Client: My target is a DUF4304 domain-containing protein from Streptococcus, or possibly one domain of it: MKEAKELFVKNGFSRLKRTHNYYKIDHDFYTVIYFQRKSDGTAYFVNIGLHPLFLDAGLLEEVDCALRTRLGSIDHRNGMDQAELEKAVQEAIDFTAQYSSYSTVFSSIDPEKDLEKDWLLKQFSISKVNLCRLYVEYYDSIDSKKLALDFANYGLSITPKIASVPKKFFKTYIRSGEIIKTTY

The starting minibinder is: MKKKLTKKNRKFLKVLQEEGLNFEIKQGLEQFNGDKQAAADYLIKQMKKHAERYGPEILKYLK

Modelled complex:
């Protein structure tokens, strides 16, 4: 525990007060590592949140991040093995360092042909509709209006008719180029 | 203690699978040692916190 905290601090992470989330701003992302206790106390899950900075947000817990994933778990049946903990912490830090830039995370793809195969759908906890929203905001933020529009049109086409919030997001962008800010 | 999987929660898990939210299902099952009823109850609670992320077929189960 003490050595794990030192490893986080050495790598520029801070602990979010009153939580077990470790966060930093790393290049293009607000990045969170969260050790979640399993319900029976036998393990801790290693959870990662990646929240791109083009989204407006304050300090977030992992559960609030737009892109969330679980890297693995640490056994706790007989207490915490310090070597296993430090290895898990280092692997989490390395993962976040690998995916700290927009160009590494977001793909230049045709949404209709390629979204189903996008690594973000396999790696992270995000729906196809919300991934389209995320790509619209990304491409808009870098002035790639054509790509943003492609994702808005495709996103609208796959949004069920009764899903009014994402429908309004896509329609507004198609009509006027305005981003409706919502929580992810 | 294992709970019996309700018809509602069985349908909910199927909807998650069909919507491509297999990662969420995996996380819930890992949390509760494969207990599908406990996992589904947990997922409903957690997903309510971010209901705006989900489409209408999922939202039926979140309220």

Where is the site?

Consultant: Binder helix 2 lies against target Lys38, Ser39, Arg70 and Ser125, while helix 3 reaches target Gln36, Val63, Asp64, Thr183 and Tyr184. Every structure and binding effect here comes from computation, not experiment. Each candidate mutates the parent, the best design so far.

Client: Q27N+E30I+R53Y+P56K changes two helix 2 residues touching target Arg70, an arginine hydrogen-bonded to target Val63, and a proline grazing target Ile162. Should it be considered a gain-of-binding candidate?

Consultant: No, it is predicted to lose binding, and has no reliable pose. Losing binder Glu30's salt bridge to target Arg70 may contribute.

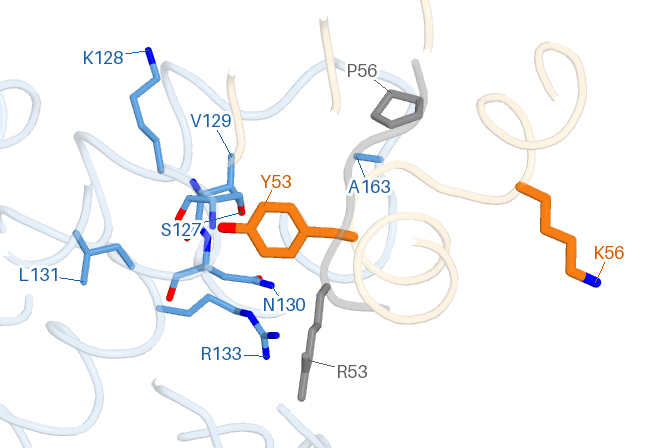
R53Y and P56K are overlaid on the parent's pose near target Val129, Asn130 and Arg133, with old side chains gray, new ones orange and target residues blue. The close-ups each come from a single predicted structure, whose polar contacts are dashed; the text follows the consensus of the predictions, so the two can differ.

Client: E24A+Q31R+N33R+Y42D alters a faint contact with target Ser125, contacts along the target's Lys38–Asp40 loop, and a hydrogen bond to target Gln36. How's binding affected?

Consultant: Negatively, in the prediction. Its placement is uncertain, perhaps because the replacements disrupt that polar network.

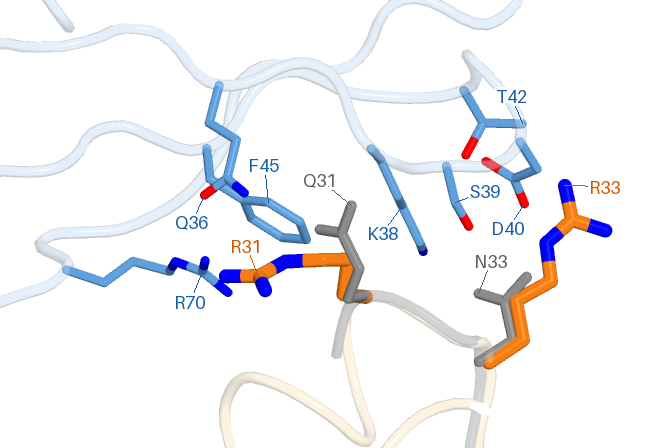
Q31R and N33R are overlaid on the parent's pose near target Lys38, Ser39 and Asp40.

Client: E19S+A51I+G55A changes helix 1, helix 3 and the following loop, at positions without lasting target contacts. What's the verdict?

Consultant: Favorable: stronger predicted binding, so this becomes the parent. Binder Ala55 rests on target Ile162 and Ala163, binder Ser19 grazes the target, and binder Ile51 stays clear. The pose shifts, pairing binder Gln27, Lys49 and Tyr54 with target Arg68, Asp64 and Val129, respectively. Alanine's methyl may suit that nonpolar patch, but its effect isn't isolated.

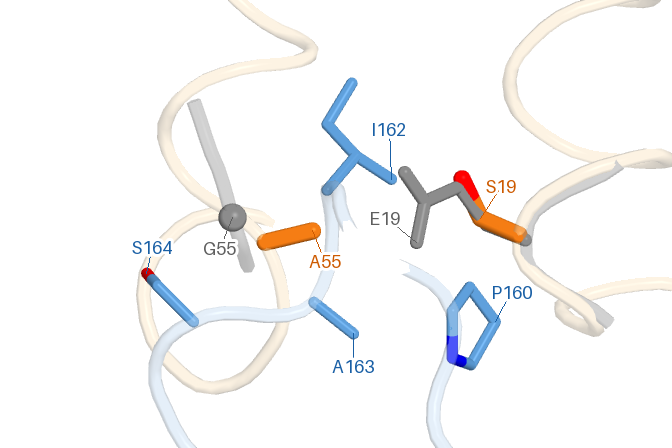
G55A and E19S appear near target Pro160, Ile162 and Ala163, with the old binder overlaid on the new pose.

Client: Binder Arg53 contacts target Asp64 and Thr183, and binder Ile58 leans on target Ile162. Evaluate R53K+I58M: better binder, worse, or equivalent?

Consultant: A worse binder, as modelled, with no dependable pose. Lysine keeps the charge but may not reproduce arginine's hydrogen bonding; the more flexible methionine could also be responsible.

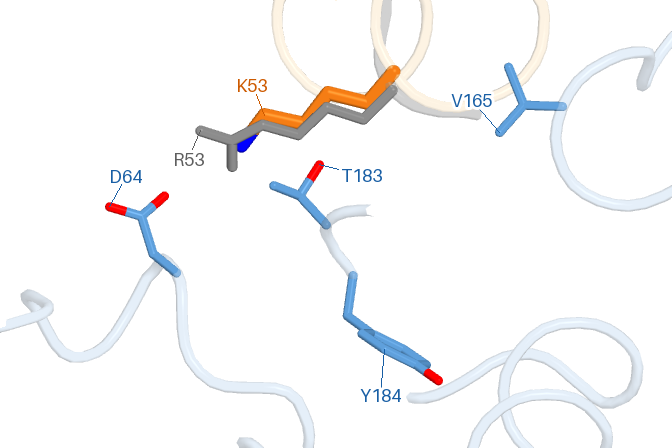
R53K appears with target Asp64, Thr183 and Tyr184.

Client: Binder Glu30 forms the salt bridge with target Arg70, and binder Asn33 hydrogen-bonds to target Lys38 and Asp40. Would E30Q+N33T be expected to raise or lower binding?

Consultant: Lower it sharply, by the prediction. No clear pose emerges; removing the charge and the loop's amide probably weakens two neighboring anchors.

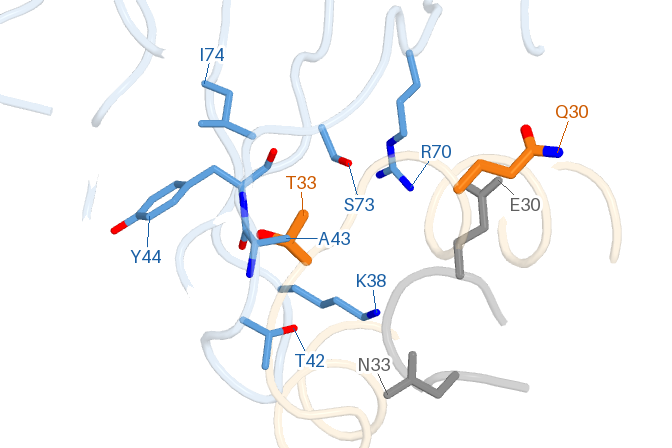
N33T and E30Q are overlaid on the parent's pose near target Lys38 and Arg70.

Client: Binder Gln17 has no stable contact, while binder Gln27, Gln31 and Ala55 meet target Arg68, Arg37–Ser39 and Ile162–Ala163, respectively. Does Q17I+Q27E+Q31E+A55S gain binding?

Consultant: No, it shows a large predicted loss and can't be placed reliably. One possible cause is that glutamate cannot donate binder Gln31's hydrogen bond to the target backbone.

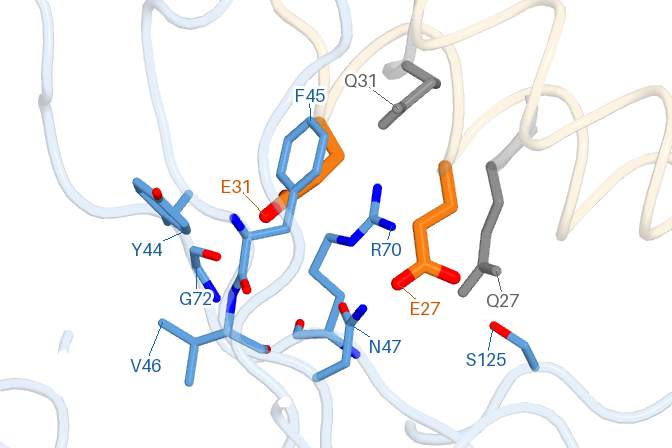
Q31E and Q27E are overlaid on the parent's pose near target Phe45, Arg70 and Ser125.

Client: F23L+E30Q+H50Q+P56S changes residues meeting target Ser125–Ile126, Arg70, Val63 and, faintly, Ser164–Val165. How's binding affected?

Consultant: Very negatively, as computed, with the pose unresolved. Binder position 30 again loses its charge, a plausible cause among several.

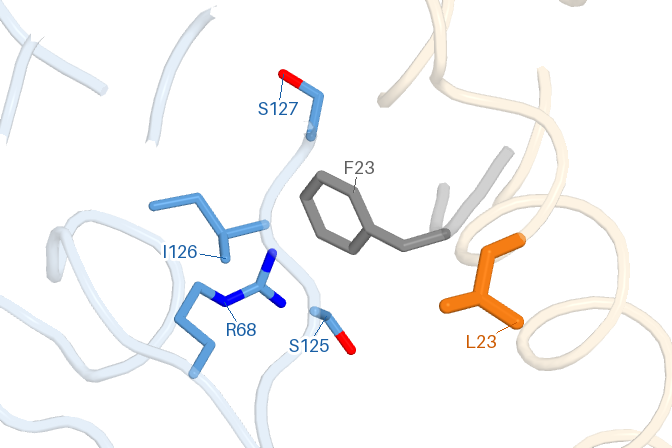
F23L is overlaid on the parent's pose near target Arg68, Ser125 and Ile126.

Client: Binder Asn9 lies off the interface in helix 1, and binder Phe32 rests against target Ser39. What's the verdict on N9K+F32E?

Consultant: Favorable: much stronger predicted binding, making this the parent. Binder Glu32 hydrogen-bonds to target Ser39, and binder Gln31 trades packing for a hydrogen bond there. A carboxylate probably suits serine better than an aromatic ring does, although binder Lys9, still without contacts, could contribute indirectly.

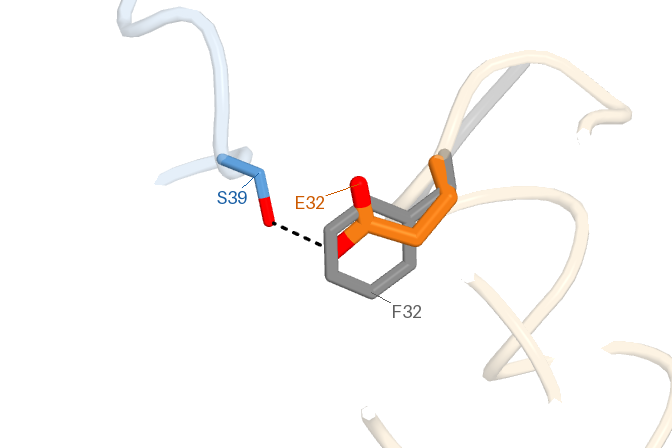
F32E appears beside target Ser39.

Client: Binder Ser19 grazes target Pro160 and Ile162, and binder Asn33 bonds to target Lys38 and Asp40. Is S19M+N33D better, worse, or equivalent?

Consultant: Worse, by the prediction. Binder Met19 only brushes target Ser127. Binder Asp33 gains a salt bridge to target Lys38 but sits near target Asp40, so repulsion may outweigh the gain.

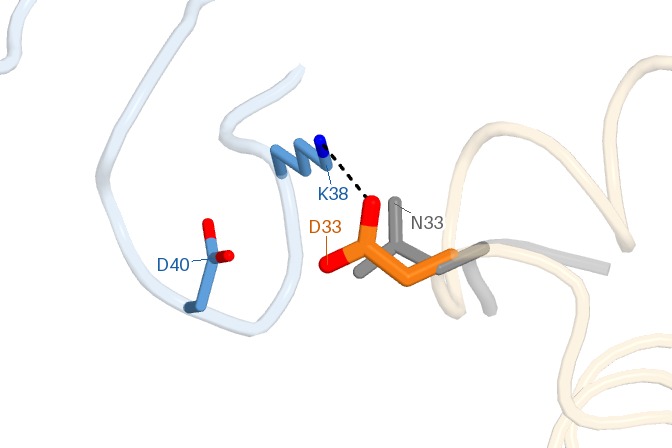
N33D appears with target Lys38 and Asp40.

Client: K14E+N22D+E30D changes two noncontacting positions and the partner of target Arg70. Would it raise or lower binding?

Consultant: Neither; predicted binding is about the same, so the parent stays. Binder Asp30 keeps the salt bridge, suggesting that charge matters more than length there.

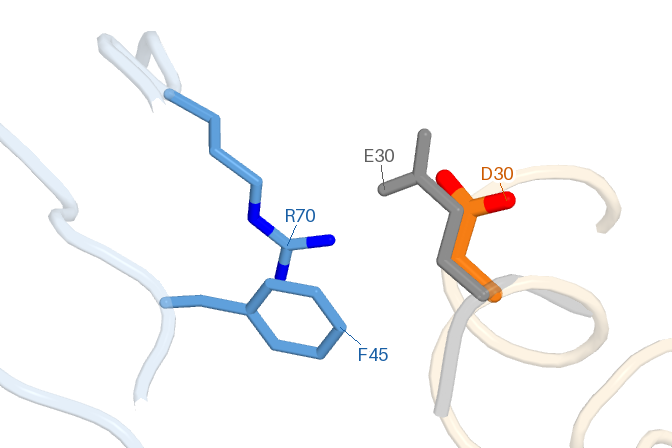
E30D appears with target Phe45 and Arg70.

Client: F23L+E32D+E52G alters packing on target Ser125, a hydrogen bond to target Ser39 and a slight contact with target Val165. Better, worse, or equivalent?

Consultant: Worse, as modelled. The pose shifts: binder Leu23 moves onto target Gln123 and Phe124, binder Gly52 makes only glancing contacts, and binder His50 loses its backbone partner, target Val63. Binder Asp32 may be too short to hold the serine.

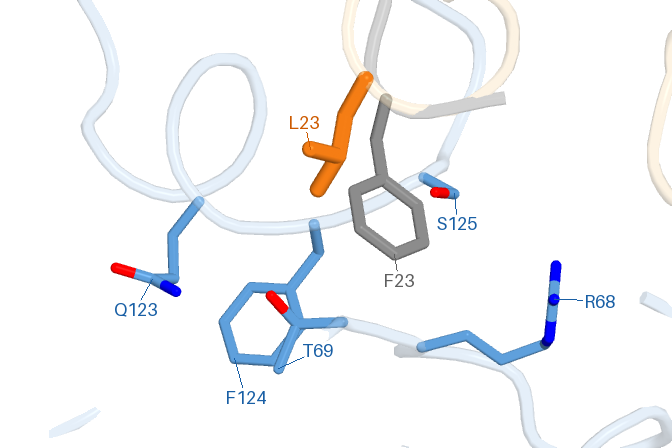
F23L appears near target Gln123, Phe124 and Ser125, with the old binder overlaid on the new pose.

Client: N22D+E30D changes just one noncontacting residue and the partner of target Arg70. Is that a gain of binding?

Consultant: No, it is predicted to be neutral and isn't kept. The salt bridge again survives with the shorter acid.

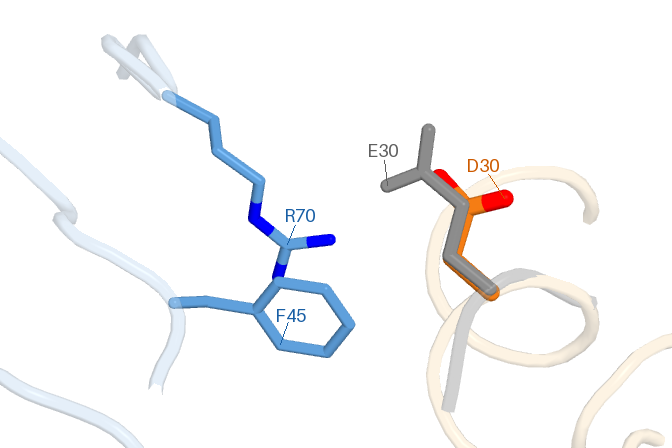
E30D is shown beside target Phe45 and Arg70.

Client: Binder Phe23 and Ile58 sit against target Ser125 and Ile162, respectively. How's binding affected by F23G+I58L?

Consultant: Negatively, in the model. Binder Leu58 keeps its contact, but binder Gly23 hardly reaches the serine. Glycine removes packing surface and may loosen helix 2.

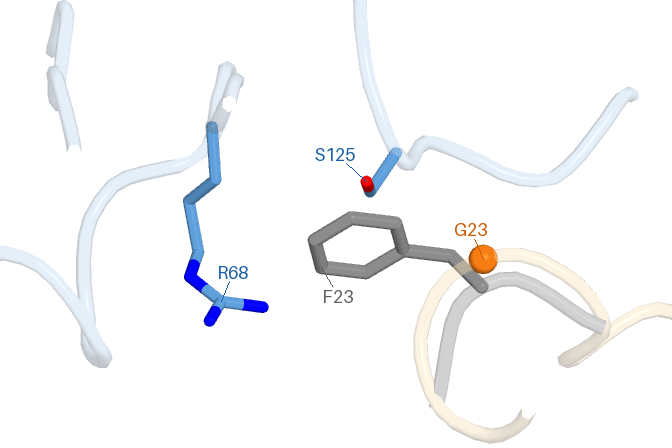
F23G appears with target Arg68 and Ser125.

Client: Binder Val15 and Glu18 skim target Ile162 and Pro160, while binder Gln31 hydrogen-bonds to target Gln36, Arg37 and Ser39. What's the verdict on V15M+E18A+Q31N?

Consultant: Unfavorable: much weaker predicted binding. In a shifted pose, helix 1 packs more closely and binder Asn31 bonds to target Ser39 and Arg70, but binder Asn33, Tyr42 and His50 lose hydrogen bonds. The new contacts apparently don't replace that network.

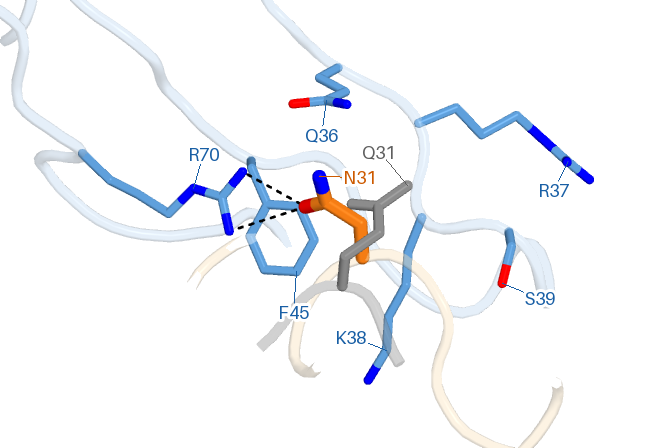
Q31N appears with target Gln36, Arg37, Ser39 and Arg70.

Client: E30N+A55L changes the partner of target Arg70 and the loop residue against target Ile162 and Ala163. Would it raise or lower binding?

Consultant: It is expected to lower it greatly, leaving no trustworthy pose. Asparagine lacks the charge, and leucine may be too bulky for alanine's spot.

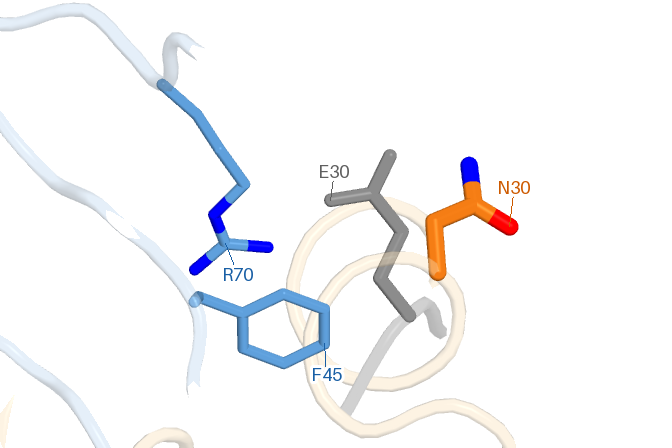
E30N is overlaid on the parent's pose near target Phe45 and Arg70.

Client: Binder Tyr54 nestles among target Val129, Asn130, Ala163 and Pro166. F23Y+E32R+Y54H+I58L replaces it along with partners of target Ser125, Ser39 and Ile162. Does it gain binding?

Consultant: No, the computed loss is large and the placement uncertain. Histidine may fill tyrosine's space poorly, or the charge reversal at binder position 32 may hurt.

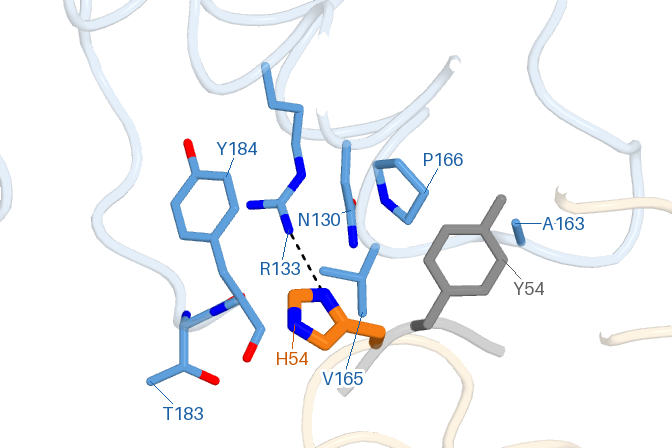
Y54H appears with target Asn130, Ala163, Val165 and Pro166.

Client: K14E+L16A+N22D+E30D changes three positions off the interface, plus the partner of target Arg70. How's binding affected?

Consultant: Positively, in the prediction, so this becomes the parent. Binder Asp30 keeps its salt bridge and binder Lys49 gains target Tyr184. Binder Arg53 picks up target Arg133 and Thr182 while losing its salt bridge to target Asp64. Since K14E+N22D+E30D is neutral, L16A makes the difference in this background. Binder Ala16 has no stable target contact, so the effect is presumably indirect, perhaps through helix packing.

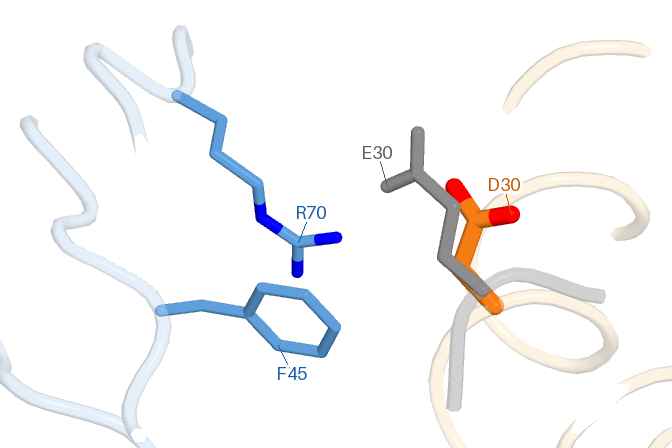
E30D is drawn with target Phase45 and Arg70.

Client: Which design is best overall?

Consultant: That candidate, predicted to bind far better than the start. It carries N9K+K14E+L16A+E19S+N22D+E30D+F32E+A51I+G55A: MKKKLTKKKRKFLEVAQESGLDFEIKQGLDQENGDKQAAADYLIKQMKKHIERYAPEILKYLK

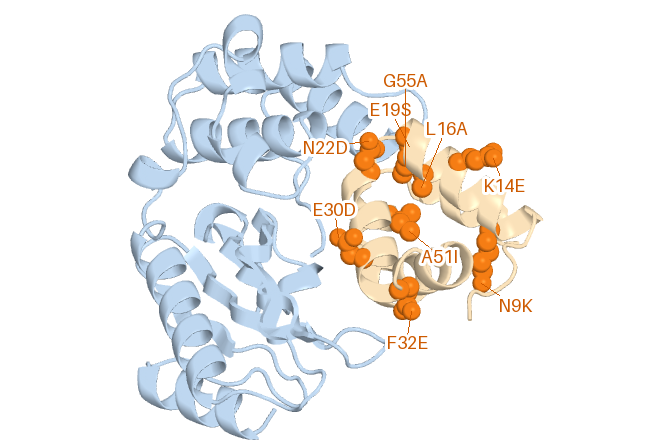
The final complex shows the target in pale blue and the binder in pale orange, with side chains that differ from the start as orange spheres.

Client: What does this target want from a binder?

Consultant: The predictions favor an acid of either length at binder position 30, facing target Arg70. They also favor hydrogen-bonding side chains along target Gln36–Asp40, supplied by binder Gln31, Glu32, Asn33 and Tyr42. Binder Lys49, His50 and Arg53 provide basic and polar partners for target Val63 and Asp64. For packing, they favor binder Phe23 against target Ser125 and Ile126, binder Tyr54 by target Val129 and Pro166, a hydrophobic residue at 58 against target Ile162, and small alanines at binder positions 16 and 55.

On the binder, they disfavor neutralizing position 30, shortening 31 or 32, charging 31 or 33, shrinking 23 or 54, and adding bulk at 55. Those mutations come in combinations, so each individual warning remains an inference.